# Nanobody variants against an integrase DNA-binding domain

The nanobody covers a mostly helical surface of its target, an integrase DNA-binding domain-containing protein from Sphingomonadales. Leucine and alanine side chains lie there among glutamates and arginines, with a short strand alongside.

Target sequence: MPLKELEVRYASRRSKDYKLGDGGGLYLLVRPTGSRLWRMKYRFDGKEKLLSFGRYPEVTLAEARLRRAEAKLALARGEDPGPRAAVL

Starting nanobody: QWQLVESGGGLVQAGGSLRLSCTASGFTFSLYIMGWYRQTAGNEREWVAFILRVGIADYADSVKGRFTISRDNAKNTVYLQMNSLKPEDTAVYYCAALQFLGSTLYKYWGQGTPVTVSS

Here is the predicted structure of the unmutated complex.
Amino acid sequence: MPLKELEVRYASRRSKDYKLGDGGGLYLLVRPTGSRLWRMKYRFDGKEKLLSFGRYPEVTLAEARLRRAEAKLALARGEDPGPRAAVL
Amino acid sequence: QWQLVESGGGLVQAGGSLRLSCTASGFTFSLYIMGWYRQTAGNEREWVAFILRVGIADYADSVKGRFTISRDNAKNTVYLQMNSLKPEDTAVYYCAALQFLGSTLYKYWGQGTPVTVSS
């Protein structure tokens, strides 16, 4: 089931890393330090790969989902979303 | 120097409609994700809608079915059509250009356009 805003906001640290999944490979990694990091798991050329989308709350749930949508479009075009060209 | 300028805000009765515009200059508009946020007094800005470079849009649950975001890359303009307005939609509406560089999200803001929805 997709995450709700309150689940992200109130995700509290535990003794070990844990993940809260939003679907489509997107999850929030909650570290024992309390850091909440956006990650996206994906596959490219038969290999499992991982993107980092930044830290909550600087990147909100809506913004992380936006980045996932961009990554999925790149994958649909046969491109690896990991390497991203800077905007000129 | 880049700039985002919102327009189209105002006073409207509940059930009415407004169309907001945001015109960009000083950067390559077609390369950016565009969005609308809104802010009420004493609260943080909240996301309303995003539109990807390719025109795919998404919305906050509170506005789905009532608001439509669109973009015209030839005019460097993003729009927010707001229908079936409610008093709860009263806020200052901000245009944003968004850029992900690595794991950092950069947000570039307009000045805001106030919208008041009277009951």
């Amino acid at each position: 089931m997709p995450l709700k805003e309150l689940e992200v906001r109130y995700a509290s640290r535990r003794s070990k890393d844990y993940k809260l999944g939003d679907g489509g490979g997107l999850y929030l990694l909650v570290r024992p330090t309390g850091s909440r990091l956006w990650r996206m798991k994906y596959r490219f050329d038969g290999k499992e790969k991982l993107l980092s989308f930044g830290r909550y709350p600087e990147v909100t749930l809506a913004e992380a989902r936006l980045r996932r949508a961009e990554a999925k479009l790149a994958l649909a075009r046969g491109e690896d979303p990991g390497p991203r060209a800077a905007v000129l | 120097q880049w700039q985002l300028v919102e327009s189209g805000g105002g006073l409207v009765q509940a059930g009415g409609s407004l169309r907001l515009s945001c015109t960009a200059s000083g950067f390559t508009f077609s390369l950016y994700i565009m969005g609308w946020y809104r802010q009420t007094a004493g609260n943080e800005r909240e996301w309303v809608a995003f539109i990807l470079r390719v025109g795919i849009a998404d919305y906050a649950d509170s506005v789905k079915g009532r608001f439509t975001i669109s973009r015209d890359n030839a005019k460097n303009t993003v729009y927010l059509q707001m229908n079936s307005l409610k008093p709860e939609d009263t806020a200052v509406y901000y245009c944003a250009a968004l850029q992900f560089l690595g794991s950092t999200l950069y947000k570039y803001w307009g000045q805001g356009t106030p919208v008041t929805v009277s009951s």

All structures here are generated by a model, and the effects on binding are predicted from them, not measured. Residues are numbered sequentially along each chain, without an antibody numbering scheme.

At the start, binder residues I33, W47, F50, L52 and I56 lie along the target helix from A62 to L73, while binder Y37, L105 and K107 converge on target E63. Each mutant is made from, and compared with, the best nanobody so far, called the incumbent.

## 1. V54->E

V54->E leaves predicted binding essentially unchanged and is not kept. The CDR2 valine only grazes target L73 and R77, whereas glutamate forms a salt bridge with that arginine. The cost of partly desolvating both charges may offset their attraction.

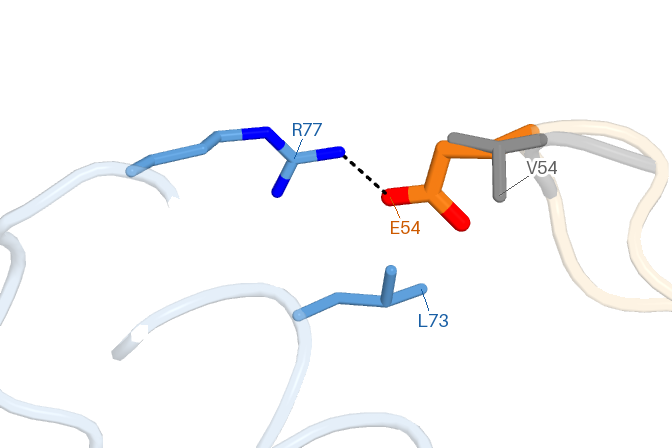
V54->E beside target L73 and R77, with the old side chain gray, the new one orange and target residues blue. The close-ups each come from a single predicted structure, whose polar contacts are dashed; the text counts only contacts that most of the models share.

## 2. K107->V

K107->V is predicted to destabilize the complex severely. This CDR3 lysine lies against target E63 and forms a salt bridge with it. The mutant cannot be placed reliably, but a short, uncharged valine could not supply that bridge, which probably accounts for the loss.

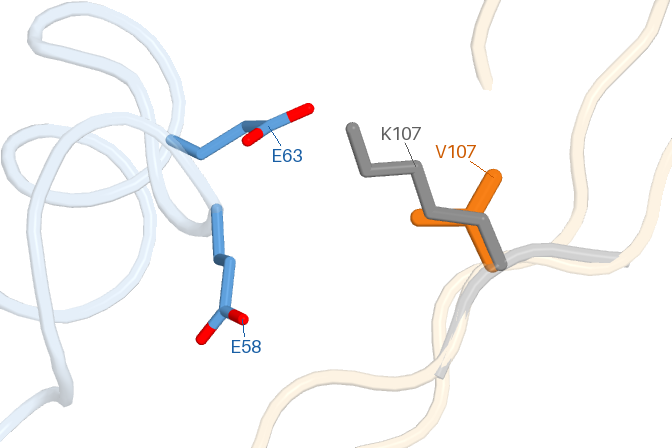
K107->V laid onto the incumbent's pose, with target E58 and E63.

## 3. F100->D + K107->H

The double mutant F100->D + K107->H ranks far worse. In CDR3, it removes both the ring resting on target R67 and the lysine paired with target E63, and no dependable binding geometry emerges. Aspartate offers little packing surface and histidine is mostly neutral, so either mutation could be responsible.

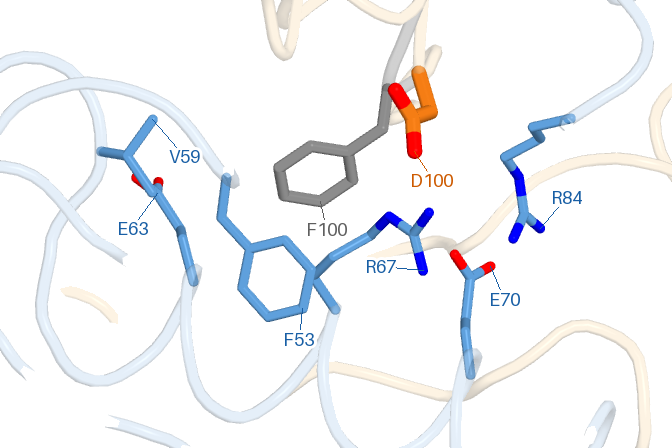
F100->D laid onto the incumbent's pose, with target F53, V59, E63, R67, E70 and R84.

## 4. S103->Y

With S103->Y, predicted binding is much weaker. The small CDR3 serine sits against S52 on the target strand. Tyrosine may be too bulky for that space, although the mutant's placement is too uncertain to establish a clash.

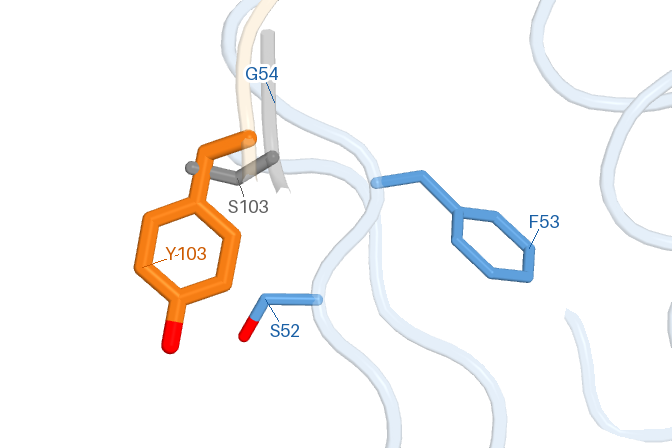
S103->Y beside target S52, F53 and G54.

## 5. F100->W

F100->W is predicted to stabilize the complex, and this mutant becomes the incumbent. Phenylalanine rests on target R67, and tryptophan keeps that contact while also reaching target F53 and V59. The larger ring system plausibly covers more nonpolar surface while still presenting an aromatic face to the arginine.

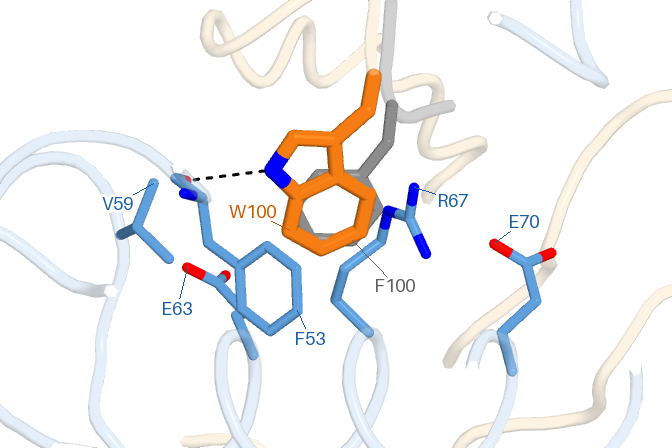
F100->W among target F53, V59, E63, R67 and E70.

## 6. W100->G

The modelled interaction gets far weaker with W100->G, and no trustworthy pose remains. Glycine has no side chain to meet target F53, V59 and R67, and it may also loosen CDR3. The result suggests that the ring anchors this loop.

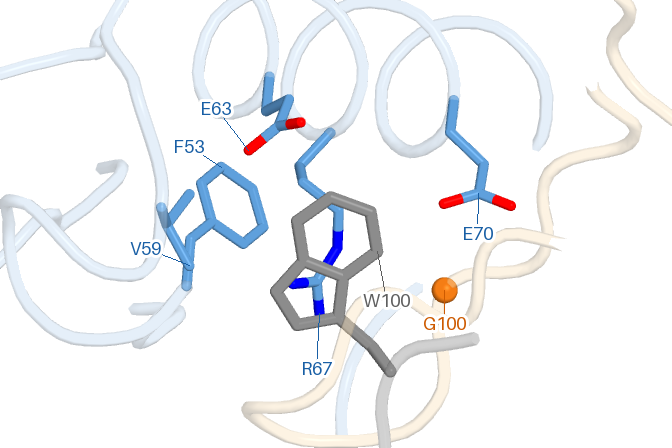
W100->G with target F53, V59, E63, R67 and E70.

## 7. Q99->R + Y106->I

Q99->R + Y106->I ranks better, and both CDR3 mutations are carried forward. Glutamine touches target A86, but its replacement has no persistent partner, and position 106 has none before or after. Elsewhere, binder L98 gains packing against target E63 as binder K107 loses its own. The loop may settle differently, but the contacts neither clearly explain the gain nor assign it to one mutation.

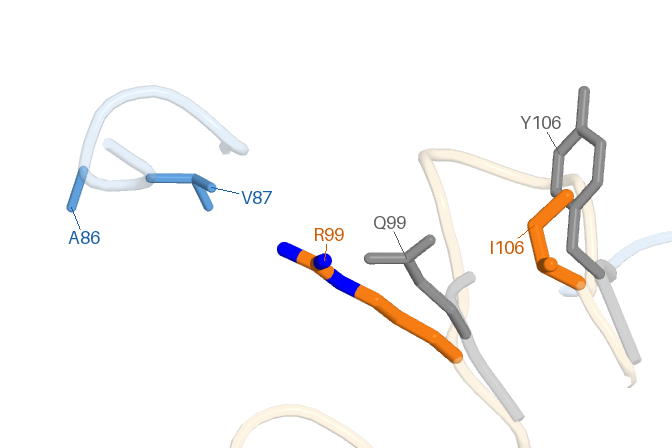
Q99->R + Y106->I with target A86 and V87.

## 8. D58->Y

The D58->Y mutant is expected to be a stronger binder and replaces the incumbent. The CDR2 aspartate makes no lasting contact, whereas tyrosine lies against target L66 and A69. An aromatic ring suits this nonpolar face of the helix, and the added packing is the likely source of the gain.

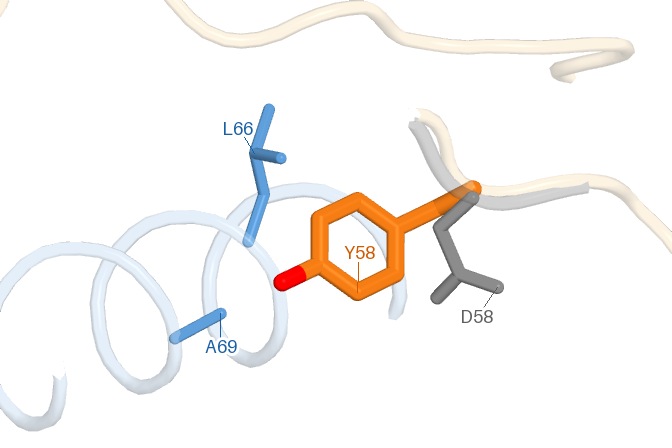
D58->Y beside target L66 and A69.

## 9. R53->W

Predicted binding is weaker with R53->W. The CDR2 arginine brushes target E70, while tryptophan finds no regular partner, and binder L98 loses its contact with target E63. Losing a loose charge attraction may contribute, as may the changed packing in CDR3.

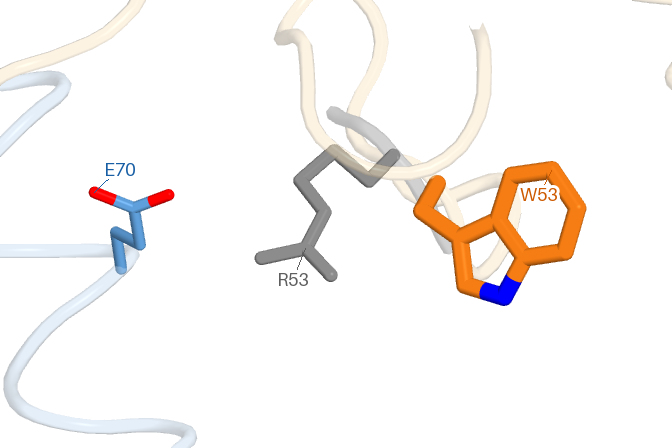
R53->W with target E70.

## 10. W100->E

W100->E is predicted to destabilize the complex greatly. In the current incumbent, the tryptophan contacts target F53, E63 and R67 and donates a hydrogen bond to the backbone of that phenylalanine. The mutant has no reliable pose. Glutamate presumably cannot replace the ring or its donor, and target E63 may repel it.

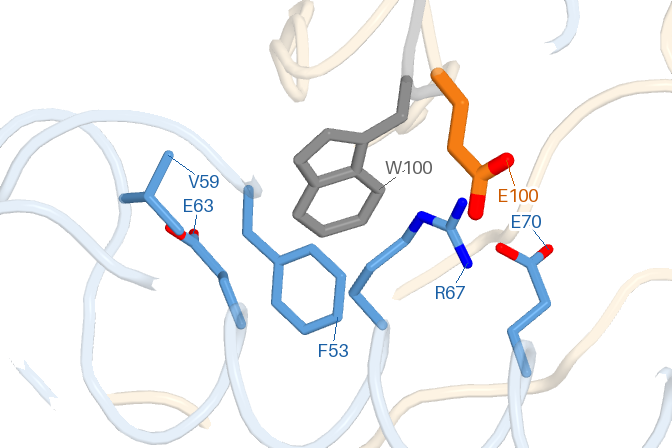
W100->E laid onto the incumbent's pose, with target F53, V59, E63, R67 and E70.

## 11. I33->S

I33->S ranks about level with the incumbent, so isoleucine stays in CDR1. Serine still touches target L66 and adds a hydrogen bond to target E70. Binder F50 gains contact with target E63, while binder Y58 loses contact with target L66. These gains and losses appear to cancel.

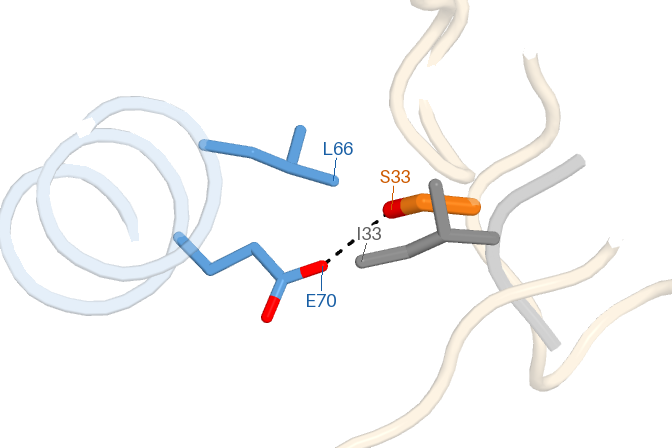
I33->S beside target L66 and E70.

## 12. L98->Y + S103->N

With L98->Y + S103->N, the modelled interaction gets much weaker. The two CDR3 positions keep their respective partners, target E63 and S52, and binder I33 gains contact with target E70, so the contacts do not explain the drop. Both replacements are larger and may fit poorly, but their effects cannot be separated.

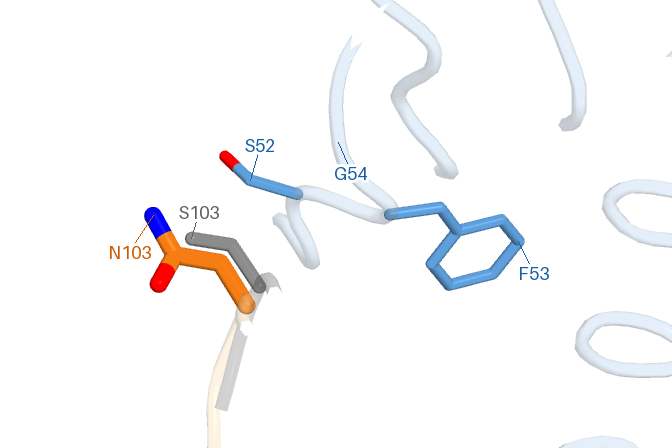
S103->N from the double mutant, with target S52, F53 and G54.

## 13. L98->N

L98->N is expected to be a far weaker binder. Leucine rests against target E63, and asparagine does not maintain that contact, although binder I33 now reaches target E70. A nonpolar side chain may be needed here to cover the glutamate's carbon chain or to support CDR3.

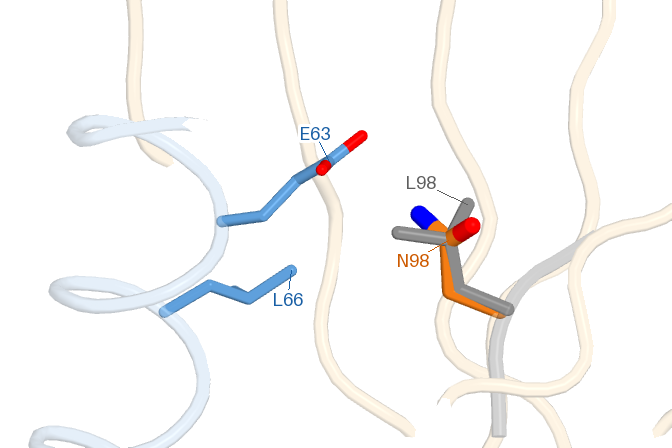
L98->N with target E63 and L66.

## 14. R53->L + L98->N

R53->L + L98->N ranks far worse. Binder position 53 gives up its faint contact with target E70, the new asparagine only skims target E63, and binder Y58 comes away from target L66. Since L98->N alone causes a large predicted loss, this pair says little about R53->L.

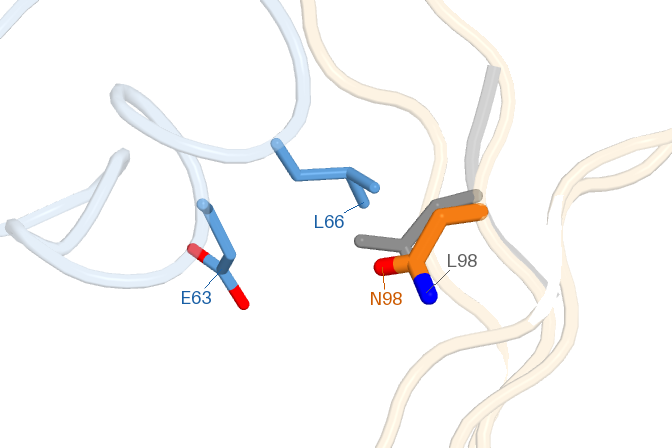
L98->N from the double mutant, with target E63 and L66.

## 15. L105->Q

L105->Q makes no appreciable difference to predicted binding and is set aside. The CDR3 leucine lies against target V59 and E63. Glutamine keeps the first contact and exchanges the second for a hydrogen bond, apparently an even trade.

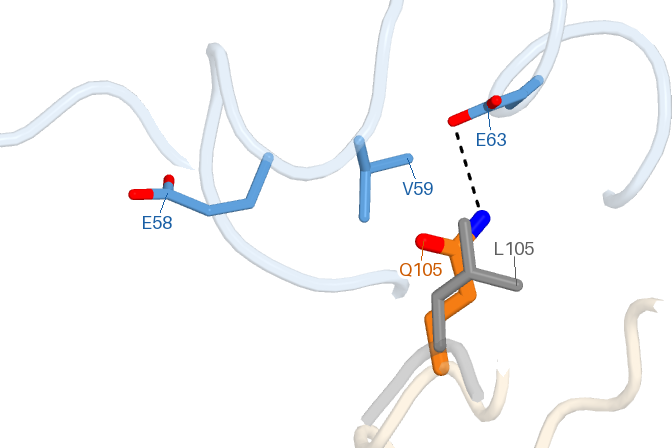
L105->Q with target E58, V59 and E63.

## 16. L101->M

The modelled interaction holds steady with L101->M, and the incumbent stands. Neither side chain at this CDR3 position engages the target consistently, so swapping one nonpolar residue for another probably alters little.

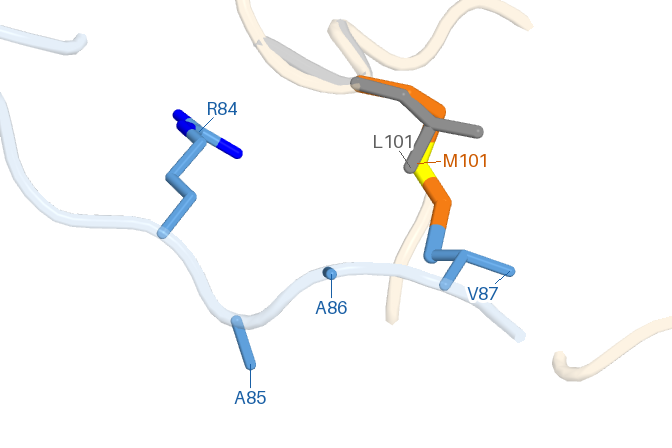
L101->M with target R84, A85, A86 and V87.

## 17. W100->I

Predicted binding is much weaker with W100->I. Isoleucine touches target R67 and E70 but loses the packing on target F53 and E63 and the backbone hydrogen bond. The backbones of binder G102 and S103 now hydrogen-bond to target R67, and binder I33 meets target E70.

However, binder Y58 and L98 lose their contacts with target L66 and E63, respectively, and the salt bridge from binder E44 to target R9 disappears. Hydrophobicity alone seems insufficient at position 100, where the variants point to a need for a broad aromatic ring.

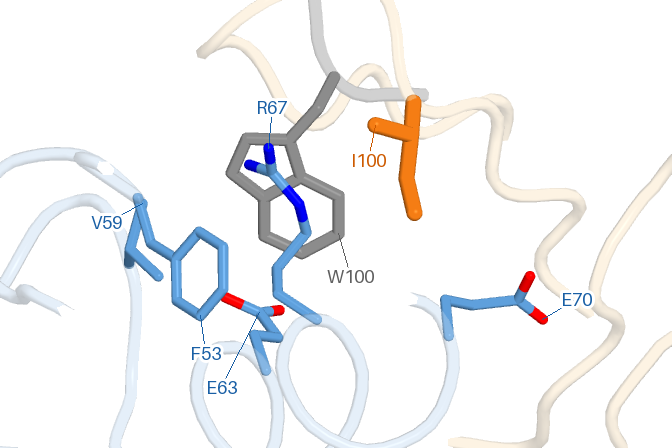
W100->I among target F53, V59, E63, R67 and E70.

## 18. L101->E + G102->Y

L101->E + G102->Y ranks about the same and is not adopted. Binder position 101 still lacks a stable partner, and tyrosine, like the glycine it replaces, only grazes target S52. This part of CDR3 appears to tolerate the added charge and bulk because it contributes little to the interface.

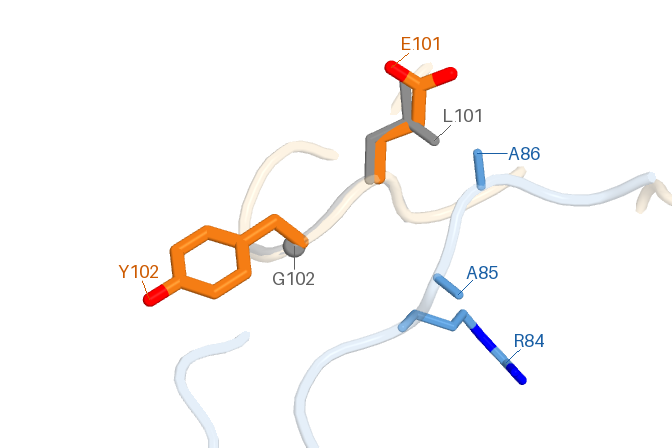
L101->E + G102->Y with target R84, A85 and A86.

## The final design and what the target favors

The best design overall is mutant 8, which carries D58->Y + Q99->R + F100->W + Y106->I. It ranks far better than the start, and its interface is predicted with confidence.

Final sequence: QWQLVESGGGLVQAGGSLRLSCTASGFTFSLYIMGWYRQTAGNEREWVAFILRVGIAYYADSVKGRFTISRDNAKNTVYLQMNSLKPEDTAVYYCAALRWLGSTLIKYWGQGTPVTVSS

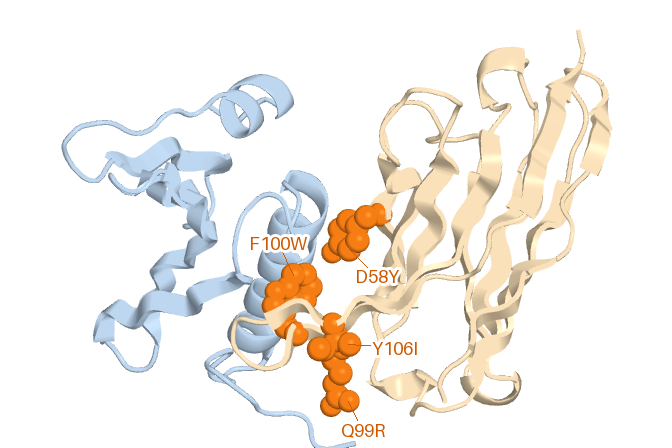
The final complex, with the target pale blue, the binder pale orange and the side chains that differ from the start as orange spheres.

The predictions favor a large aromatic residue at binder position 100, with tryptophan, which spans target F53, E63 and R67, the best of those tried. Around target E63, they favor lysine at binder position 107 for the salt bridge and leucine at 98 for packing, alongside a hydrogen bond from binder Y37. Tyrosine at binder position 58 extends the largely nonpolar cover that I33, W47, F50, L52 and I56 give the target helix. Binder R99 and I106 are supported only as a pair.

The predictions argue against glycine, glutamate or isoleucine at binder position 100, valine at 107, asparagine at 98, tyrosine for the small serine at 103, and tryptophan for arginine at 53. Positions 33, 54, 101, 102 and 105 tolerate the substitutions tried, but new polar contacts at 33, 54 and 105 bring no predicted gain. The clearest modelled benefit comes from broader aromatic packing, with the salt bridge to target E63 preserved.